Student: The target is a bacterial protein containing a polymerase nucleotidyl transferase domain, and the binder is an 80-residue minibinder.

Target: MICSNYNKNQKRKLIGQVVDQIAAGFRPQKIILFGSYAYGKVNDDSDVDLLVVMESKKRPPARAVEVSKAIQYYPFAMDIMVRTPDEIRKRLRLKDPFFIEVIEKGKVLYEQ

Starting design: SKEDKEEQLKELEEGNKLLIQIHEIIKNKGDIKELIRKIERFLYYRRKIKESPEPDPEIVDEIDIVHDRIAYFVKRAANQ

Predicted starting complex, target first:
């Protein structure tokens, strides 16, 4: 549920603040915005979709929880996916259309 | 067993192929009956992996990731 009191510029600023918090807490290689906010049509029900690229020894669900806990509450839905560079390379070799789309169309919001 | 893990890997490979096929049907606004059949076939392979005598945790994680990607494409298509 996204609050209608936020305009486009306010949402973009808040997304930037989230990215800054993740970058400060985890020093990832890259954070990529994908989905509706990067290349789709945004509506009131749209989630903010982030791919965080970083090394981790944890299983994928635990990584997403860890990153989510480091973010202060924001008045919009977020979907955070955390993958290592090797995992992304593997999915691209397999021709996974999701990762191809994210890499080709996504907006890089942070990069080391 | 070695044979059990090899069967799970084959089932995962089929799941990855189905992901690509499902995406193409959705992208091209293809036959919805064919889409449903592909999804049901994917769910069959996912169940086979999870019902294996010794489910390999990494293979289970991978097929669940593919499941989430299929769900993502289906949800996006339903929203437009």
């Amino acid at each position: 549920m996204i609050c209608s009191n936020y305009n486009k510029n306010q949402k973009r600023k808040l997304i930037g603040q989230v990215v800054d918090q993740i970058a400060a807490g985890f020093r990832p290689q890259k954070i990529i915005l994908f989905g509706s906010y990067a290349y789709g049509k945004v509506n009131d029900d749209s989630d903010v979709d982030l791919l965080v690229v970083m090394e981790s020894k944890k299983r994928p669900p635990a990584r997403a929880v860890e990153v989510s806990k480091a973010i202060q509450y924001y008045p919009f839905a977020m979907d955070i996916m955390v993958r290592t560079p090797d995992e992304i390379r593997k999915r691209l070799r397999l021709k996974d259309p999701f990762f191809i789309e994210v890499i080709e169309k996504g907006k890089v919001l942070y990069e080391q | 067993s070695k044979e059990d893990k090899e069967e799970q890997l084959k089932e995962l490979e089929e799941g990855n192929k189905l992901l690509i096929q499902i995406h193409e049907i959705i992208k091209n606004k293809g036959d919805i009956k064919e889409l449903i059949r592909k999804i049901e076939r994917f769910l069959y392979y996912r169940r086979k992996i999870k019902e294996s005598p010794e489910p390999d945790p990494e293979i289970v994680d991978e097929i669940d990731i593919v499941h989430d990607r299929i769900a993502y494409f289906v949800k996006r298509a339903a929203n437009q």

How does this design sit on the target?

Tutor: Every structure and every effect on binding here comes from a computed model of the complex, with nothing measured. The binder uses helices 1 and 3. On helix 1, N16 hydrogen-bonds to target R91, L19 and H23 rest against target P97, and I20 leans on target K95. On helix 3, Y72 and F73 cover target F98, with F73 also reaching P97. Binder R69 touches F98 too and lies near the target's similarly charged R83. Binder D61, E62, K75 and R76 form salt bridges with target R59, R91, D47 and E101, respectively. This design is our incumbent, and a mutant replaces it only by improving on it.

Student: What does Q21E do? Binder Q21, on helix 1, has no lasting contact with the target.

Tutor: Predicted binding is essentially unchanged. The glutamate also stays clear of the target, so its charge probably has little to act on. Q21 stays.

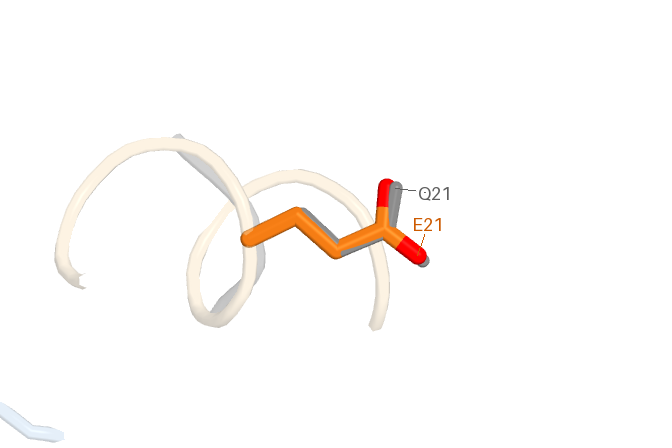
Q21E is shown with no target residue near enough to draw; in close-ups the old side chain is gray, the new one orange and target residues blue. Throughout, dashed lines are the polar contacts of just the one model drawn; only those that persist from model to model count as bonds in the text.

Student: And I20L, where the isoleucine leans on target K95?

Tutor: That reduces predicted binding. Leucine contacts target P97 instead. The two side chains are equally large but branch differently, so isoleucine's shape may fit this part of helix 1 better.

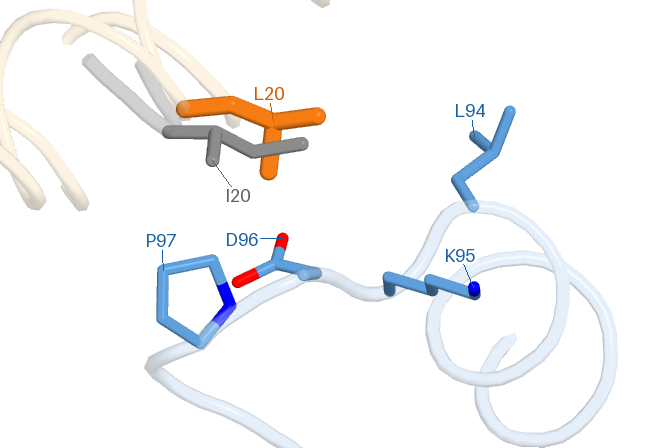
I20L is shown with target L94, K95, D96 and P97.

Student: Binder R76, on helix 3, pairs with target E101. What happens with R76K?

Tutor: Predicted binding is reduced. Lysine keeps the positive charge but makes no consistent target contact in this model. Arginine's longer reach and broad guanidinium group probably engage the glutamate better.

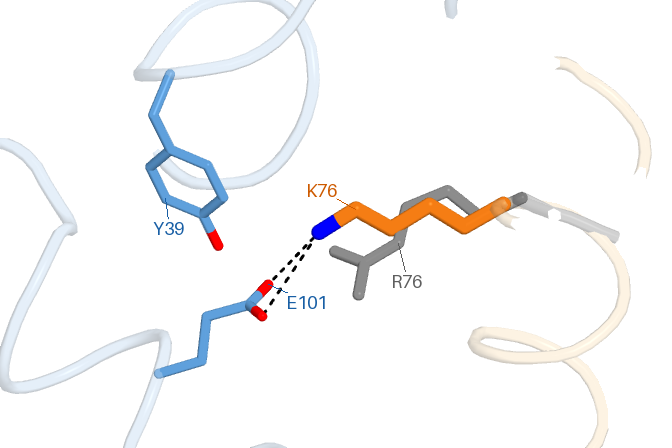
R76K appears beside target Y39 and E101.

Student: How about N16Q, at the helix 1 residue that hydrogen-bonds to target R91?

Tutor: Predicted binding is sharply reduced. The binder can no longer be placed on the target with confidence, so there are no new contacts to interpret. Perhaps the extra methylene pushes the amide out of position, but that is conjecture.

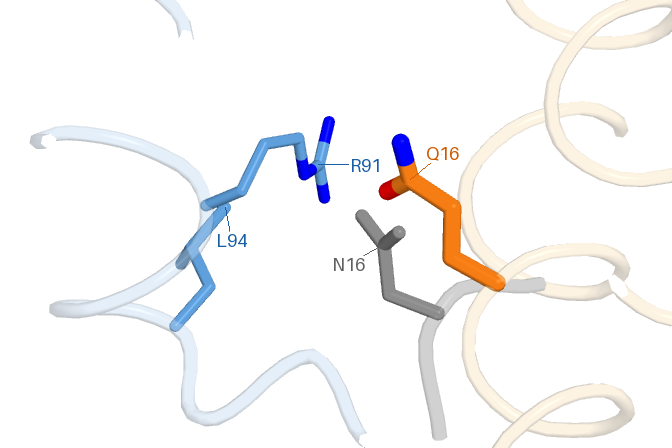
N16Q is shown with target R91 and L94.

Student: Binder E58, on helix 3, has no regular partner on the target. Does E58G matter?

Tutor: It leaves predicted binding about the same. Glycine finds no partner either, which suggests this side chain adds little to the interface. The incumbent keeps E58.

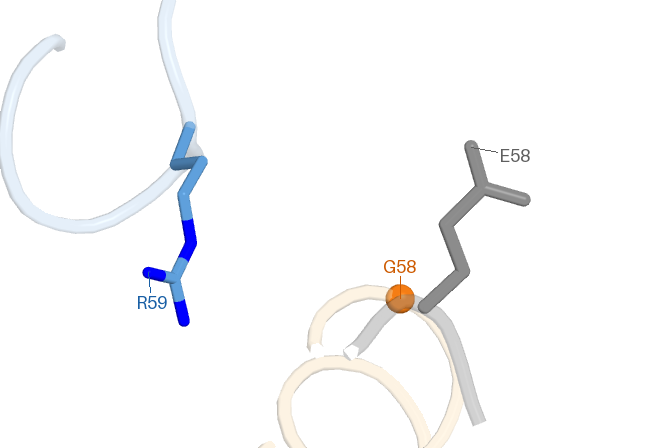
E58G is drawn with target R59.

Student: What about I65M? That helix 3 isoleucine only grazes target P60 and R83.

Tutor: Predicted binding is improved, and this mutant becomes the incumbent. Methionine settles against both residues. Its longer, flexible side chain likely spans a gap, reaching the proline ring and the nonpolar stem of the arginine.

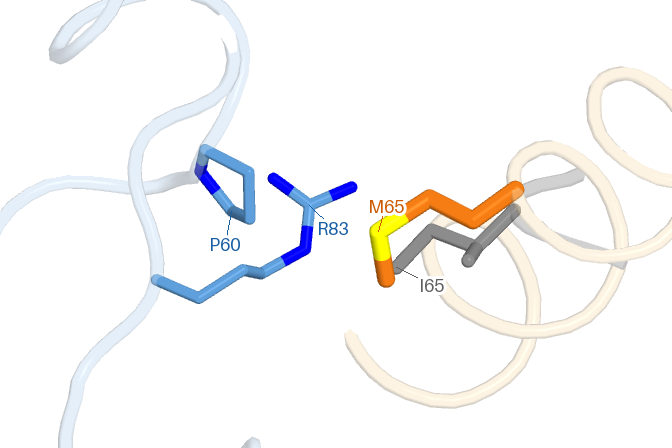
I65M is shown with target P60 and R83.

Student: One helical turn away, binder D61 forms a salt bridge with target R59. How does D61Q fare?

Tutor: It greatly reduces predicted binding. Glutamine hydrogen-bonds to R59 and touches target P60, while binder M65 loses its own contact with P60. A neutral hydrogen bond seems a poor replacement for the charge pair.

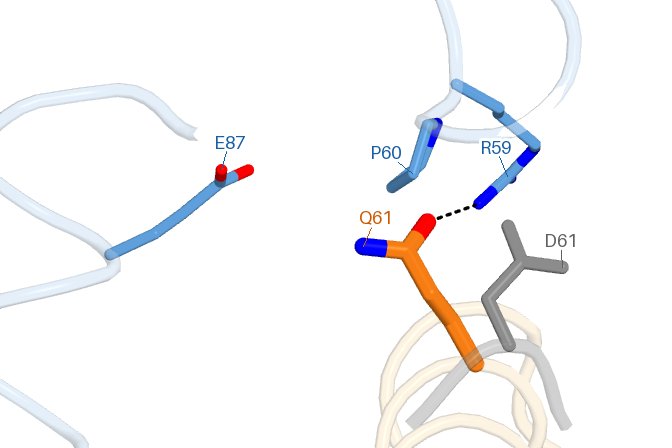
D61Q appears with target R59, P60 and E87.

Student: In the incumbent, neighbouring binder E62 pairs with target K90. What does E62D give?

Tutor: There is no real change in predicted binding, so E62 stays. Aspartate maintains the bridge to K90, while binder M65 gains contact with target R91 and loses it with P60. Either acid appears able to serve this basic patch.

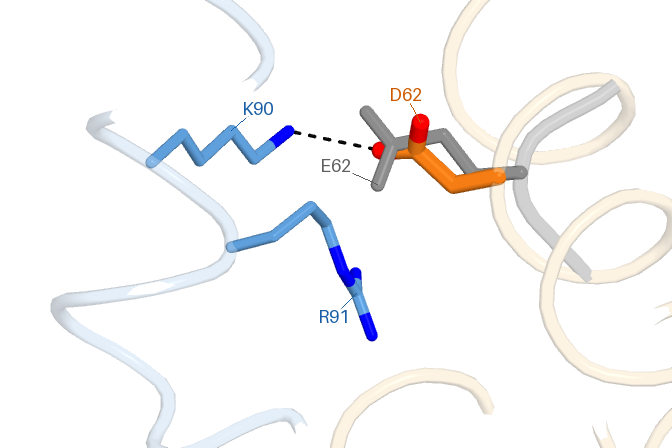
E62D is shown with target K90 and R91.

Student: Back on helix 1, I20 still lies against target K95. What about I20E?

Tutor: Predicted binding is strongly reduced. Despite the nearby lysine, glutamate finds no stable partner. Binder E62 also loses its bridge to target K90, and binder R69 now pairs with target D96, touches F99 and approaches the positive R91. Together with the leucine result, this suggests that isoleucine's nonpolar shape helps the helices sit properly.

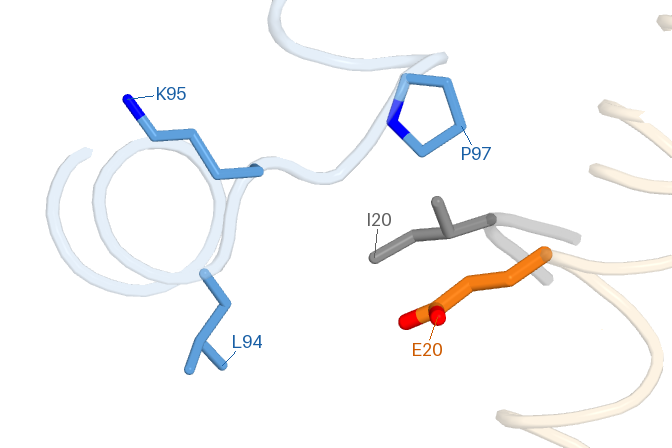
I20E is drawn with target L94, K95 and P97.

Student: Binder H23, on the same helix, rests on target P97. What follows from H23R?

Tutor: A large reduction in predicted binding. Arginine keeps the P97 contact and adds a salt bridge to target E101. However, binder I20 and E62 part from target K95 and K90, and binder R69 picks up the same contacts as in I20E. The longer side chain may gain its bridge at the expense of the wider fit.

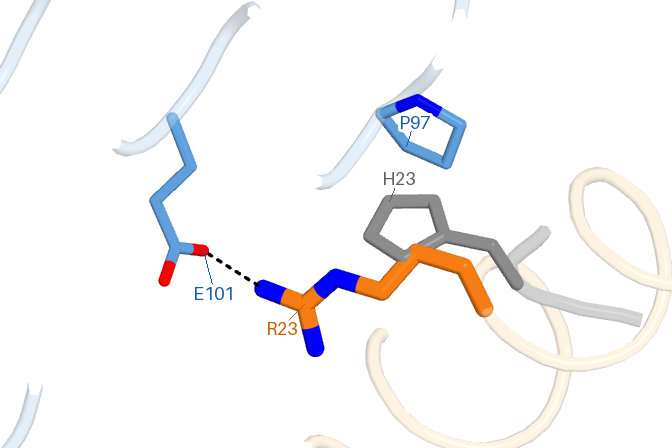
H23R is shown with target P97 and E101.

Student: What does P57I do? That proline, early in helix 3, just brushes target R59.

Tutor: It improves predicted binding, so the incumbent now carries P57I and I65M. Isoleucine lies against R59, probably giving a nonpolar rest to the arginine that binder D61 pairs with. Binder I20 loses its contact with target K95, so that contact alone is unlikely to explain the results at position 20.

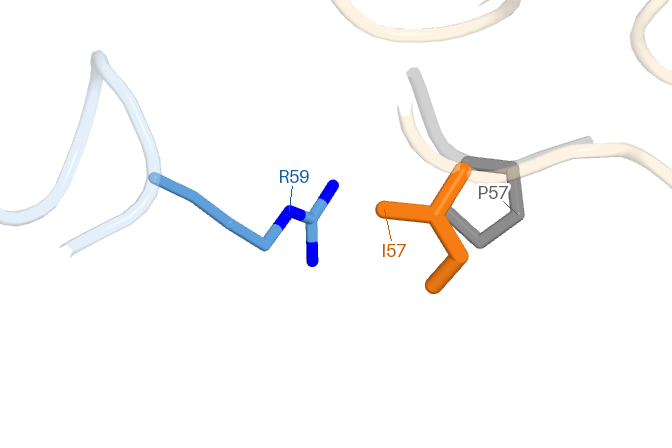
P57I appears beside target R59.

Student: Binder R76 still pairs with target E101. How does R76K behave in this incumbent?

Tutor: Again, predicted binding is reduced. This time lysine does form the salt bridge, so the contacts alone do not explain the loss. Arginine's ability to make several hydrogen bonds with a carboxylate may matter beyond its charge.

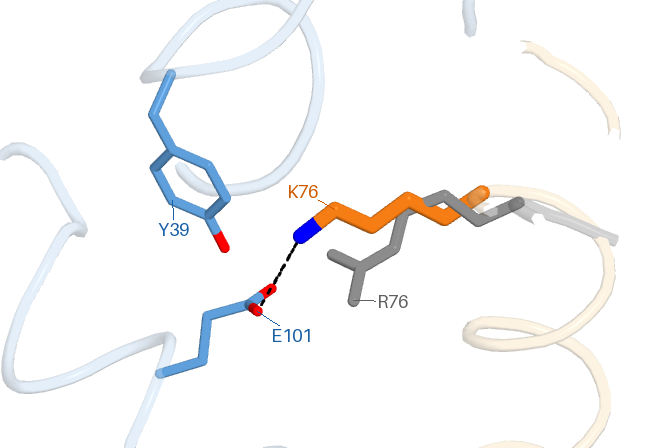
R76K is drawn with target Y39 and E101.

Student: Binder D61 now touches target P60 as well as bridging to R59. What about D61S?

Tutor: Predicted binding is reduced by a wide margin. Serine holds no contact with the target. Binder I57 also loses target R59, and binder M65 loses target P60 and R83, which suggests that the aspartate anchors this whole stretch of helix 3.

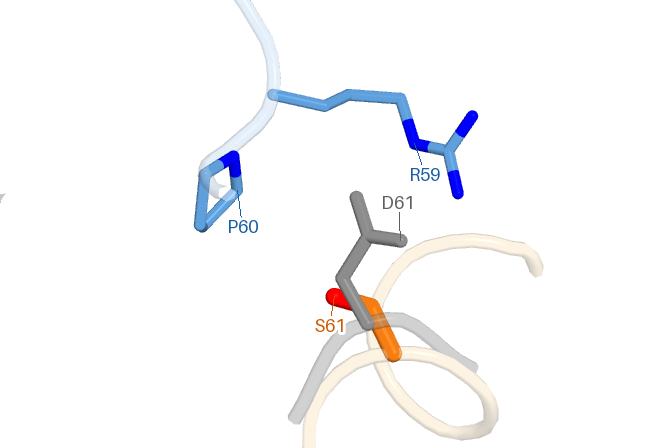
D61S is shown with target R59 and P60.

Student: And D61W, putting a large aromatic where aspartate meets R59 and P60?

Tutor: This substitution reduces predicted binding, though less severely. Tryptophan lies against the target's prolines P60 and P61, with no salt bridge. Binder M65 loses target P60 and R83, while binder I20 regains target K95. Contact with the prolines may partly offset the missing charge.

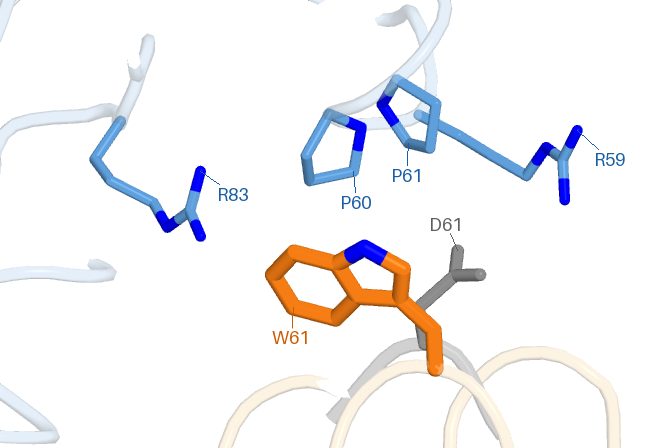
D61W appears with target R59, P60, P61 and R83.

Student: Further along helix 3, F73 covers target P97 and F98. What is the effect of F73L?

Tutor: Predicted binding is reduced. Leucine keeps neither contact, and binder L19 comes off P97, although binder E62 gains packing against target K90 and a bridge to R91. The patch probably needs the reach and flat face of an aromatic ring.

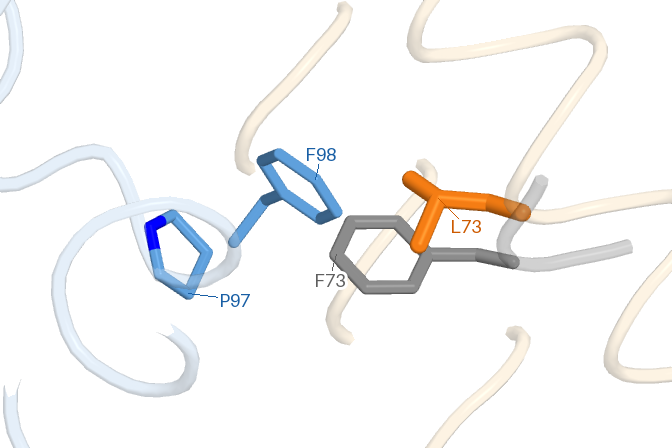
F73L is shown with target P97 and F98.

Student: What about D61N, which puts an amide in place of the acid contacting target R59 and P60?

Tutor: The reduction in predicted binding is large. Asparagine only skims R59, though binder E62 gains a bridge to target R91. Since asparagine is nearly the size of aspartate, this is the clearest sign that the negative charge matters, consistent with the glutamine, serine and tryptophan mutants.

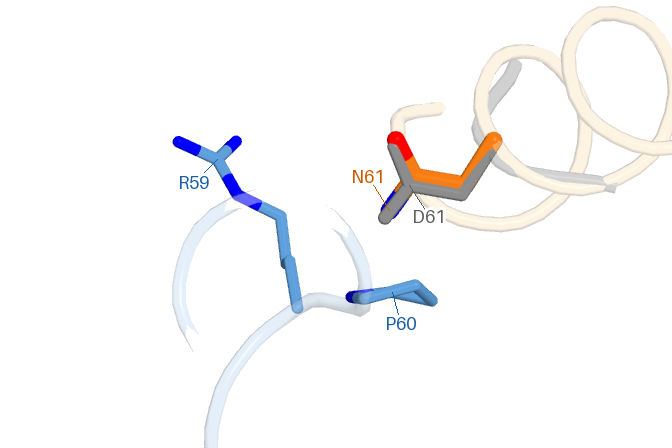
D61N is drawn with target R59 and P60.

Student: Binder R69, on helix 3, touches target M81 and F98 and sits close to target R83. What does R69S do?

Tutor: Predicted binding is improved, and the mutant becomes the incumbent. Serine still touches F98 but gives up M81. Binder L19 gains contact with target D96, and binder E62 lies against target K90 and bridges to R91. Removing a bulky positive side chain likely relieves repulsion from R83, although the effects of size and charge cannot be separated here.

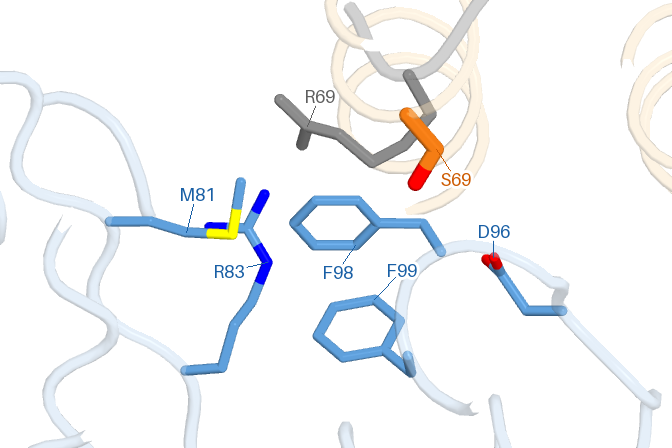
R69S is shown with target M81, R83, D96, F98 and F99.

Student: Which design is best overall?

Tutor: The one carrying P57I, I65M and R69S. Its modelled interface is confident, and its predicted binding is greatly improved over the start.

Final design: SKEDKEEQLKELEEGNKLLIQIHEIIKNKGDIKELIRKIERFLYYRRKIKESPEPDIEIVDEIDMVHDSIAYFVKRAANQ

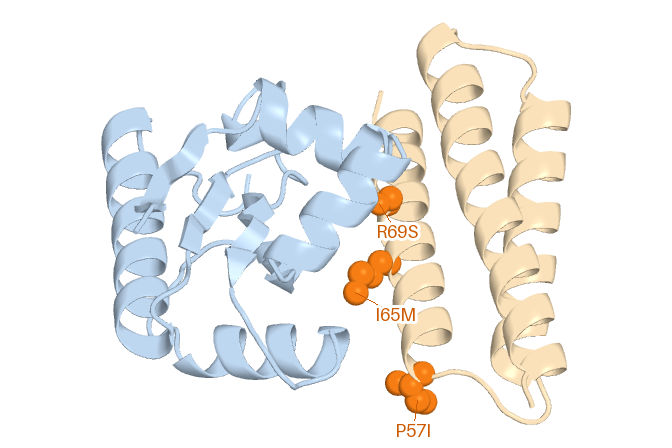
The whole final complex shows the target in pale blue and the binder in pale orange, with the side chains changed by P57I, I65M and R69S as orange spheres.

Student: So what does this target want from a binder?

Tutor: Around the target's R59, P60 and R83, the predictions favor aspartate at binder position 61, flanked by nonpolar side chains that reach the surface, isoleucine at 57 and methionine at 65. At 69 they prefer small, neutral serine to arginine. Acids suit the target's basic residues: binder D68 pairs with target R83 in the final model, and position 62 accepts either acid opposite target K90.

At the target's P97 and F98, they favor aromatic F73 on the binder, accompanied by L19, H23 and Y72. The target's acids are met by positive side chains, with binder K75 facing D47 and D79, and arginine preferred to lysine at 76, facing E101. The roles of binder L19, D68, Y72 and K75 rest on modelled contacts alone. Helix 1 does best with N16, I20 and H23 retained.

The predictions argue against removing the charge at 61, losing the ring at 73, or placing a bulky positive residue beside target R83. They also disfavor glutamate at 20, arginine at 23, and even the conservative substitutions N16Q, I20L and R76K.